# Edits to a minibinder against a Knr4/Smi1-like domain from Niastella

A methionine on a target helix marks the middle of this site, touched by both a strand and a helix of the binder. The target is the Knr4/Smi1-like domain-containing protein from Niastella; the binder is a 94-residue minibinder.

Target sequence: MNFLNESYLKFQFIYPPEYIRIVELGLVNIQPWEILVDDRVKLRYEGLKSRYPERKLIPFAQRRDCDDVACWDLNNEGKLIIIHDYASVGYELVKEYNTFWDWFRDAIDDMVNFINDDIE

Starting binder sequence: MRRRRYLTIEQAVPVKDPSRARILLEFARRAAELFKYDDDDVKVPVYVRLEDGRLRIRFRIRVADDLSREEIREVVREALRKALLLVEELKKLQ

Co-folded model of the target and the binder:
Amino acid sequence: MNFLNESYLKFQFIYPPEYIRIVELGLVNIQPWEILVDDRVKLRYEGLKSRYPERKLIPFAQRRDCDDVACWDLNNEGKLIIIHDYASVGYELVKEYNTFWDWFRDAIDDMVNFINDDIE
Amino acid sequence: MRRRRYLTIEQAVPVKDPSRARILLEFARRAAELFKYDDDDVKVPVYVRLEDGRLRIRFRIRVADDLSREEIREVVREALRKALLLVEELKKLQ
Repeated sequence: MNFLNESYLKFQFIYPPEYIRIVELGLVNIQPWEILVDDRVKLRYEGLKSRYPERKLIPFAQRRDCDDVACWDLNNEGKLIIIHDYASVGYELVKEYNTFWDWFRDAIDDMVNFINDDIE
Repeated sequence: MRRRRYLTIEQAVPVKDPSRARILLEFARRAAELFKYDDDDVKVPVYVRLEDGRLRIRFRIRVADDLSREEIREVVREALRKALLLVEELKKLQ
């Protein structure tokens, strides 16, 4: 599983150790949130860069049921934000978090709220 | 037409040495038996398979309809903690 690296980004970014640990432990799906690595994170990164050229975002997770993307906002000291991707420029910011664990706790709550009569 | 309440946590762990894949699979399945949970209100079967050079681990969290959101949240947190611990142990074997 590969992260975005300096060779690809053309600038330095250091992933939070907490996130690296979660990915190294193989977590791929905590519905509705899905972890973005390898080609999928590259694709989302390039799309966000194209759609919001005045932002500098590192995506790391996305929802399967809507266009929400969790990112680190490099224009704001790496603050963790949720972006409505494809929203009109200036209307994409949904929420901000102080720490990765604050987002992760909300992701668990999203998982509990996503519980339904799931057919697998 | 009655539906059941399910949540799923999935992990995928690359197998570094293909010749050890069966040993790792057997260990993971035996370890998963320690993380299975089965009582009247909560069942958490754990499935492990080898697919495309990866150990795929699935925790299926099945909860009774009358559990509160707080109770379900605690079940999810416990299952996630166990899921992360299981892979931590599997990675030590590689």

That methionine is the target's M111. Around it lie apolar V112 and I115, an edge strand (V28, N29, I30), and an acidic stretch, D117 and D118. The binder's strand 1 (L7 to A12) runs along the target's edge strand, while its helix 2 (R69 to K91) covers L25, F104 and V112 and places charged residues near R21 and D109. Every structure and every binding outcome here is computed, not measured in an experiment. Each variant is compared with the running best, which it replaces only when it is predicted to bind better.

## R4F

Computationally, the binder carrying R4F binds far less favorably than the running best. R4 sits in the N-terminal loop, in slight contact with the target's N116, D117 and D118. F4 has no reliably predicted placement. The edit removes a positive charge near two acids, but contacts this light do not explain so large a drop.

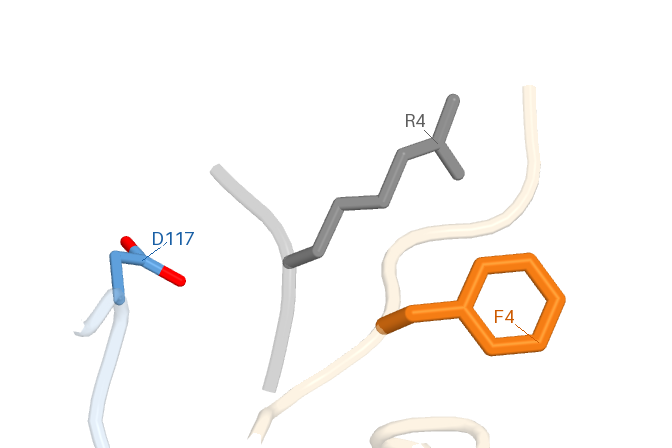
Close-up of R4F near the target's D117, with the old side chain gray, the new one orange and target residues blue; the variant is laid onto the earlier design's pose. The close-ups each come from a single predicted structure, whose polar contacts are dashed; the description keeps to bonds found in a majority of the models.

## I72L + V76E

Variant I72L + V76E on the binder: predicted affinity is strongly decreased relative to the running best. On helix 2, I72 packs against the target's V112 and V76 against M111. Neither replacement has a dependable modelled position. A likely reason is that E76 brings a negative charge to an apolar patch, though the pair does not separate its effect from that of L72.

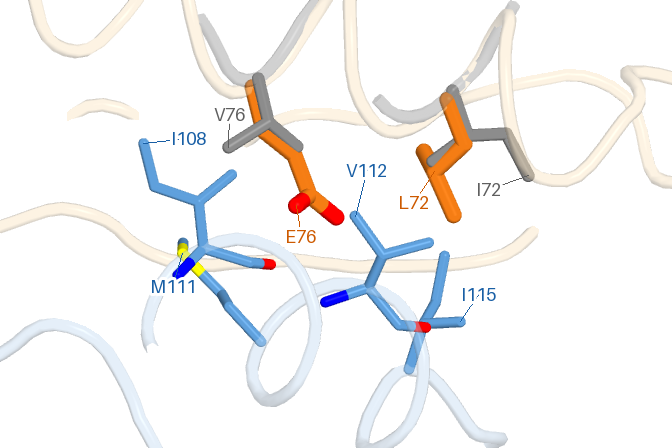
Close-up of I72L + V76E near the target's I108, M111, V112 and I115, laid onto the earlier design's pose.

## L80Q + L84N

When L80Q + L84N is introduced into the running best, predicted binding to the target declines sharply. L80 rests on the target's L27 and F104, and L84 on L25, all apolar partners. The model gives no trustworthy contacts for Q80 or N84. Polar side chains probably suit this greasy surface poorly; which edit costs more is unknown.

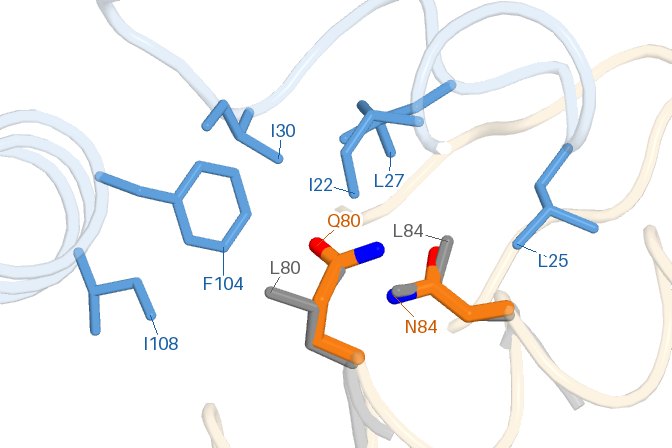
Close-up of L80Q + L84N near the target's I22, L25, L27, I30, F104 and I108, laid onto the earlier design's pose.

## E10F + R69V

If the binder takes on E10F + R69V, its engagement with the target will likely be severely impaired. In strand 1, E10 pairs through its backbone with the target's V28 and N29 and packs on V28; in helix 2, R69 hydrogen-bonds to N113. The variant's pose is too uncertain to show what replaces these contacts. Valine cannot make R69's side-chain hydrogen bond, which may contribute, but the two edits are not separated.

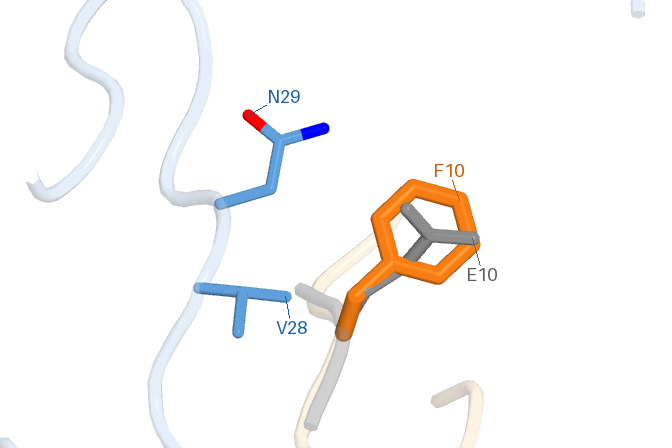
Close-up of E10F near the target's V28 and N29, laid onto the earlier design's pose.

## R5K

With R5K, the predicted hold of the binder on the target is essentially unchanged. R5, in the N-terminal loop, lightly touches the target's I115 and N116; K5 keeps only a light touch on N116. Lysine preserves the positive charge, which probably suits the nearby acidic stretch equally well.

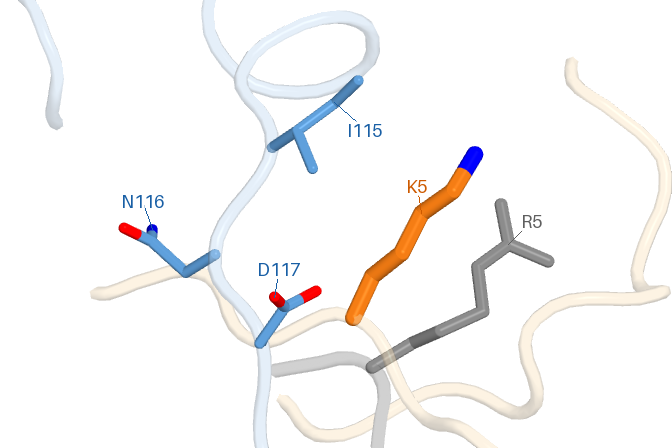
Close-up of R5K near the target's I115, N116 and D117.

## A12G

Computationally, the binder carrying A12G binds less favorably than the running best. A12 sits in strand 1, its backbone hydrogen-bonded to that of the target's G26. No firm placement is available for G12. Glycine is smaller and more flexible than alanine, so it may hold the strand less well.

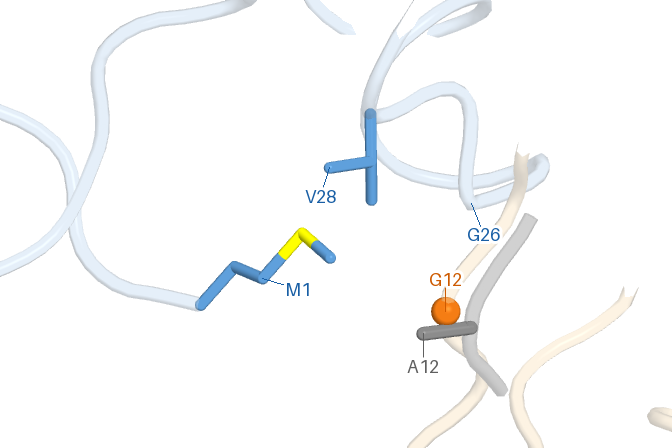
Close-up of A12G near the target's M1, G26 and V28.

## R4F + V87A

Variant R4F + V87A on the binder: predicted affinity is matched to the running best. F4 gives up the loop arginine's slight contacts with the target's N116, D117 and D118 and finds no lasting partner. On helix 2, A87 still packs on L25, as V87 does. The smaller apolar side chain appears sufficient there. Why R4F is harmless here but costly alone is not explained by the contacts.

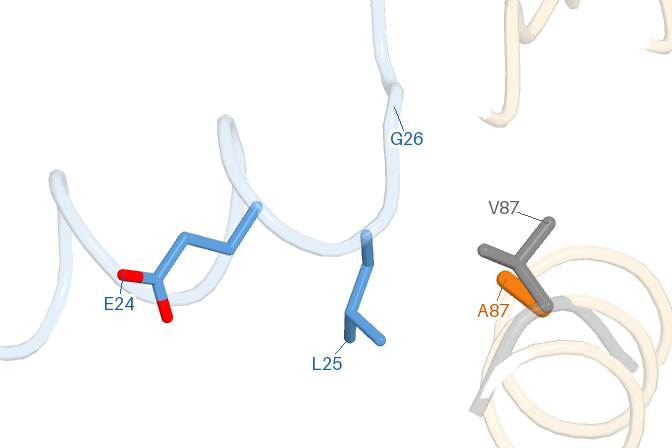
Close-up of V87A near the target's E24, L25 and G26.

## R5I

When R5I is introduced into the running best, predicted binding to the target declines sharply. R5 only grazes the target's I115 and N116, and I5 cannot be placed with confidence. Since lysine is tolerated at this position, the loss of positive charge beside an acidic stretch is a reasonable suspect.

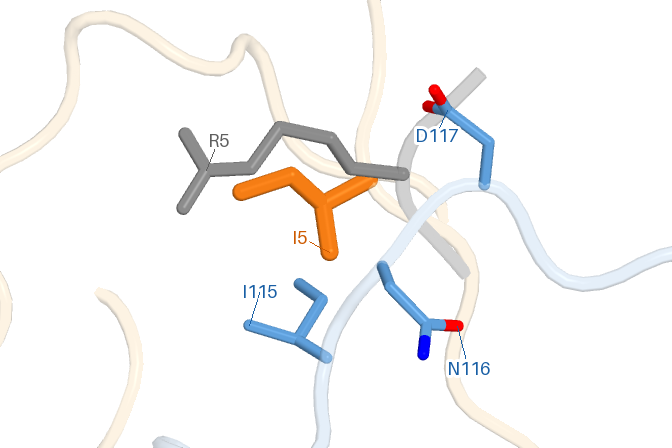
Close-up of R5I near the target's I115, N116 and D117, laid onto the earlier design's pose.

## E10L + K91R

If the binder takes on E10L + K91R, its engagement with the target will likely be preserved. L10 keeps the backbone pairing with the target's V28 and N29 and packs on both. R91 retains K91's side-chain hydrogen bond to the backbone of E24 and now packs on E24 too. Y6 gains a backbone pairing with N116, while L80 loses L27. Like-charged K91 and R91 plausibly serve the same role.

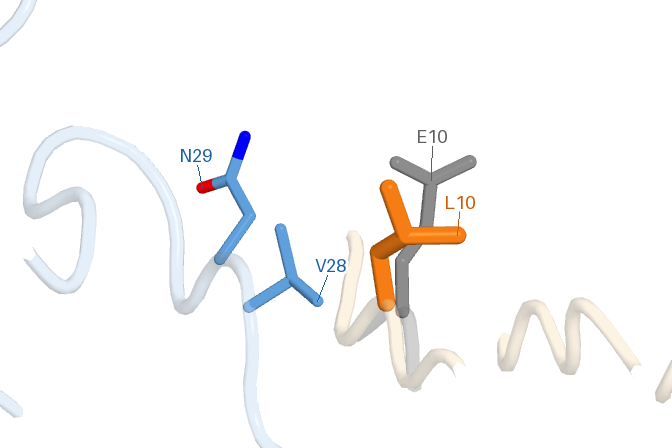
Close-up of E10L near the target's V28 and N29.

## A12V

With A12V, the predicted hold of the binder on the target tightens. V12 keeps the strand's backbone hydrogen bond with the target's G26 and adds packing on V28, which A12 lacks. The larger apolar side chain probably accounts for the gain. A12V is carried forward into the running best.

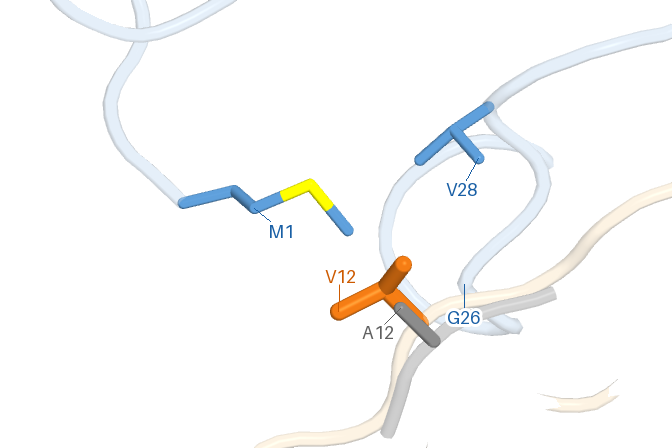
Close-up of A12V near the target's M1, G26 and V28.

## V12I + R77F

Computationally, the binder carrying V12I + R77F binds less favorably than the running best. I12 reproduces V12's contacts, a backbone hydrogen bond with the target's G26 and packing on V28. On helix 2, R77 merely brushes I108, whereas F77 packs on it. Nothing listed is lost, so the contacts do not explain the decline.

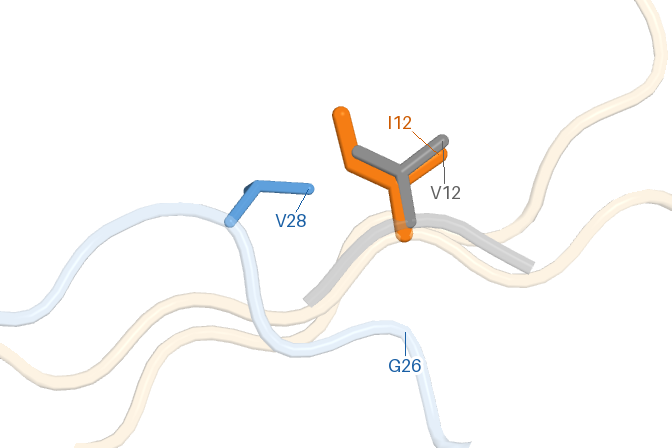
Close-up of V12I near the target's G26 and V28.

## L84Y + V87N

Variant L84Y + V87N on the binder: predicted affinity is strongly decreased relative to the running best. Both new helix 2 side chains still pack on the target's L25, as the old ones do. The losses lie elsewhere: Q11 leaves L27, R69 leaves V112 and L80 leaves F104. Tyrosine's bulk may disturb the fit, but N87 could share the blame.

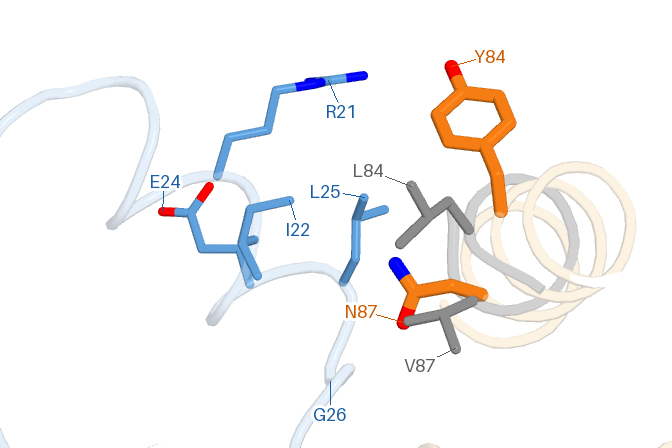
Close-up of L84Y + V87N near the target's R21, I22, E24, L25 and G26.

## T8I + V13L

When T8I + V13L is introduced into the running best, predicted binding to the target improves greatly. In strand 1, T8 pairs with the target's Q31 through its backbone and also hydrogen-bonds to it. I8 keeps the pairing and packs on Q31 instead. Residue 13 has no steady target contact before or after. Isoleucine's extra apolar surface may help, but credit cannot be divided. Both edits join A12V in the running best.

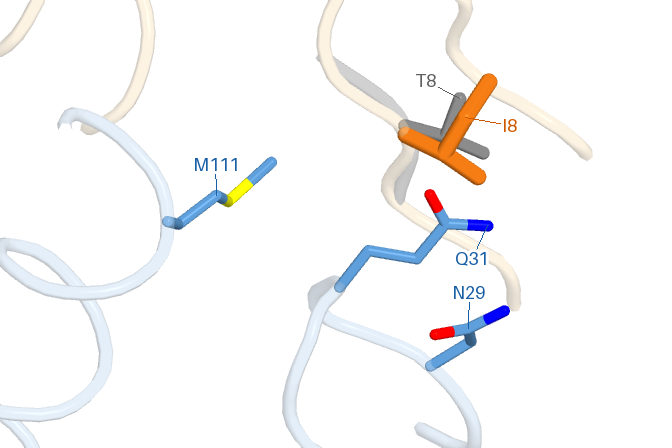
Close-up of T8I near the target's N29, Q31 and M111.

## V12I + I61K

If the binder takes on V12I + I61K, its engagement with the target will likely be severely impaired. I12 keeps the backbone bond with the target's G26 and the packing on V28, and adds M1. On strand 5, I61 touches M111 lightly; K61 has no steady partner. R54 gains a salt bridge with D38 and V76 gains V112, but L7 loses M111 and L80 loses L27 and F104. Placing a charge near apolar M111 is a possible cause, not an isolated one.

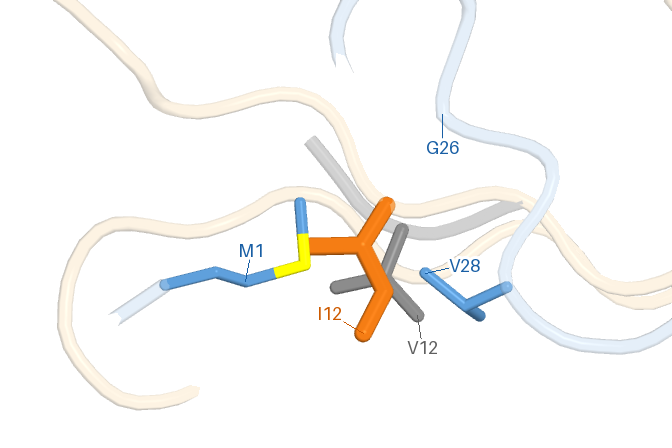
Close-up of V12I near the target's M1, G26 and V28.

## R5K + Y6H

With R5K + Y6H, the predicted hold of the binder on the target is essentially unchanged. In the running best, R5 packs on the target's I115 and forms a salt bridge with D117. K5 instead packs on F114 and D118 and bridges D118. Y6 packs on N116, D117 and D118, while H6 only grazes Q31. R2 gains packing on I119. Keeping a positive charge at position 5 may help offset the tyrosine's lost contacts.

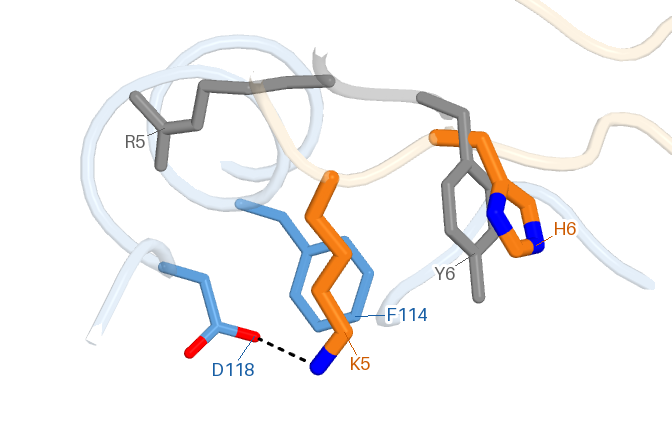
Close-up of R5K + Y6H near the target's F114 and D118, with the old binder laid onto the new pose.

## L7M + L84I

Computationally, the binder carrying L7M + L84I binds less favorably than the running best. L7, on strand 1, packs on the target's M111 and I115; M7 keeps only M111. On helix 2, I84 still packs on L25, as L84 does. The lost apolar contact with I115 may matter, though the pair leaves this unproven.

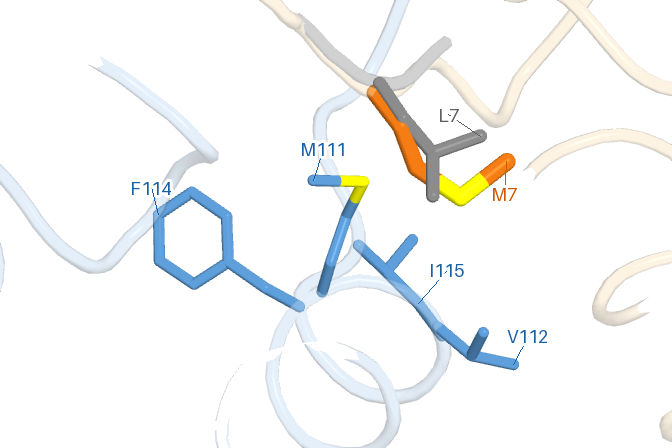
Close-up of L7M near the target's M111, V112, F114 and I115.

## R4F + R20K

Variant R4F + R20K on the binder: predicted affinity is matched to the running best. R4 makes slight contacts with the target's N116, D117, D118 and I119, and F4 keeps none. Residue 20, in a loop, has no steady contact in either form. R5 trades packing on I115 for a side-chain hydrogen bond to the backbone of V112, which may compensate.

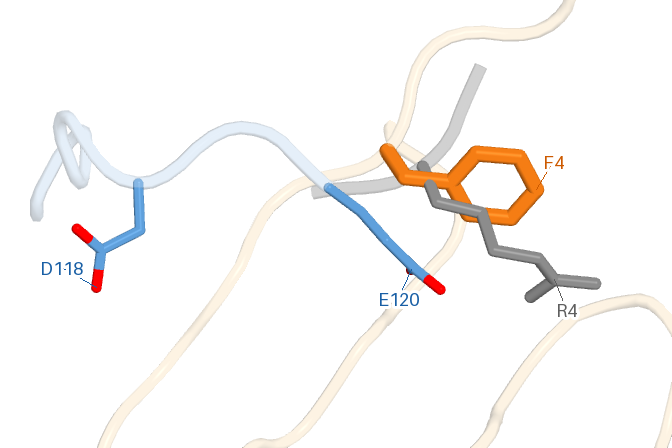
Close-up of R4F near the target's D118 and E120.

## L7D

When L7D is introduced into the running best, predicted binding to the target declines sharply. L7 packs on the target's M111 and I115, and no credible position is modelled for D7. A negative charge is probably a poor match for these apolar partners.

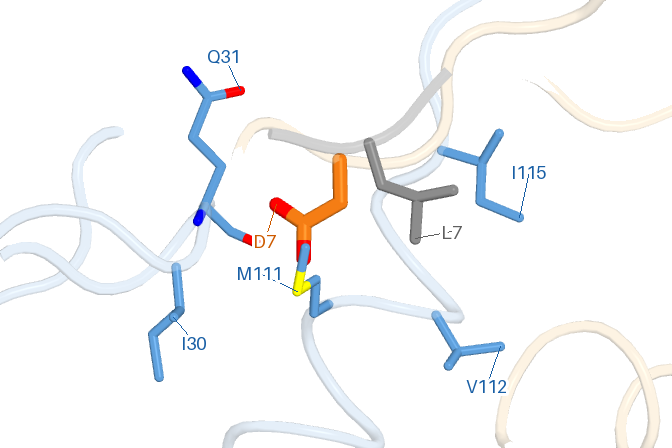
Close-up of L7D near the target's I30, Q31, M111, V112 and I115, laid onto the earlier design's pose.

## Y6H + L7G

If the binder takes on Y6H + L7G, its engagement with the target will likely be enhanced. H6 exchanges Y6's packing on the target's N116, D117 and D118 for light touches on F114 and I115. G7 only skims Q31, M111 and I115, where L7 packs on the last two. R5 also loses I115, and I8 loses Q31. In return, R2 pairs by backbone with I119 and packs on it, and R3 forms a salt bridge with D118. Smaller side chains may let the arginine-rich end settle closer, but neither edit is isolated. Both are carried forward.

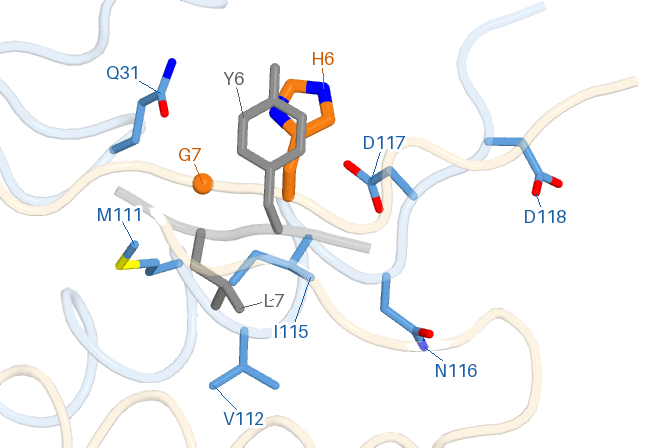
Close-up of Y6H + L7G near the target's Q31, M111, V112, I115, N116, D117 and D118.

## The final design

This last running best is the overall best, carrying Y6H, L7G, T8I, A12V and V13L. It is predicted to bind far better than the starting design, with a confidently modelled interface.

Final binder sequence: MRRRRHGIIEQVLPVKDPSRARILLEFARRAAELFKYDDDDVKVPVYVRLEDGRLRIRFRIRVADDLSREEIREVVREALRKALLLVEELKKLQ

In the model, R2 to R5 line the target's segment from F114 to I119, combining backbone pairing with R3's salt bridge to D118. Strand 1 follows the target's edge from L25 to Q31, and helix 2 covers L25, F104, I108, M111 and V112.

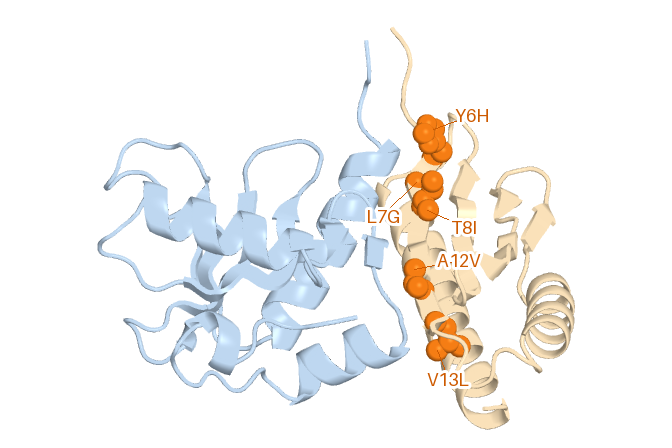
The whole final complex, with the target pale blue, the binder pale orange, and the side chains that differ from the start shown as orange spheres.

## What this target wants from a binder

The predictions favor a strand paired with the target's edge, with a mid-sized apolar side chain at position 12. Valine surpasses alanine, glycine falls short, and isoleucine appears only in pairs that do worse. Isoleucine at position 8 is also favored, though its gain is shared with V13L.

On helix 2, positions 72, 76, 80 and 84 face apolar target residues and are predicted to need apolar side chains; the pairs that introduce polar or charged groups there fare much worse. Position 87 seems to accept alanine. R73 and E88 remain unedited, and their opposite charges suit the target's D109 and R21.

Near the acidic D117 and D118, a positive charge at position 5 is favored: lysine matches arginine, while isoleucine is predicted to be far worse. Position 4 is unsettled, since R4F is costly alone yet neutral in two pairs. At position 7, aspartate is best avoided; glycine is acceptable alongside Y6H, so a large apolar group is not essential there.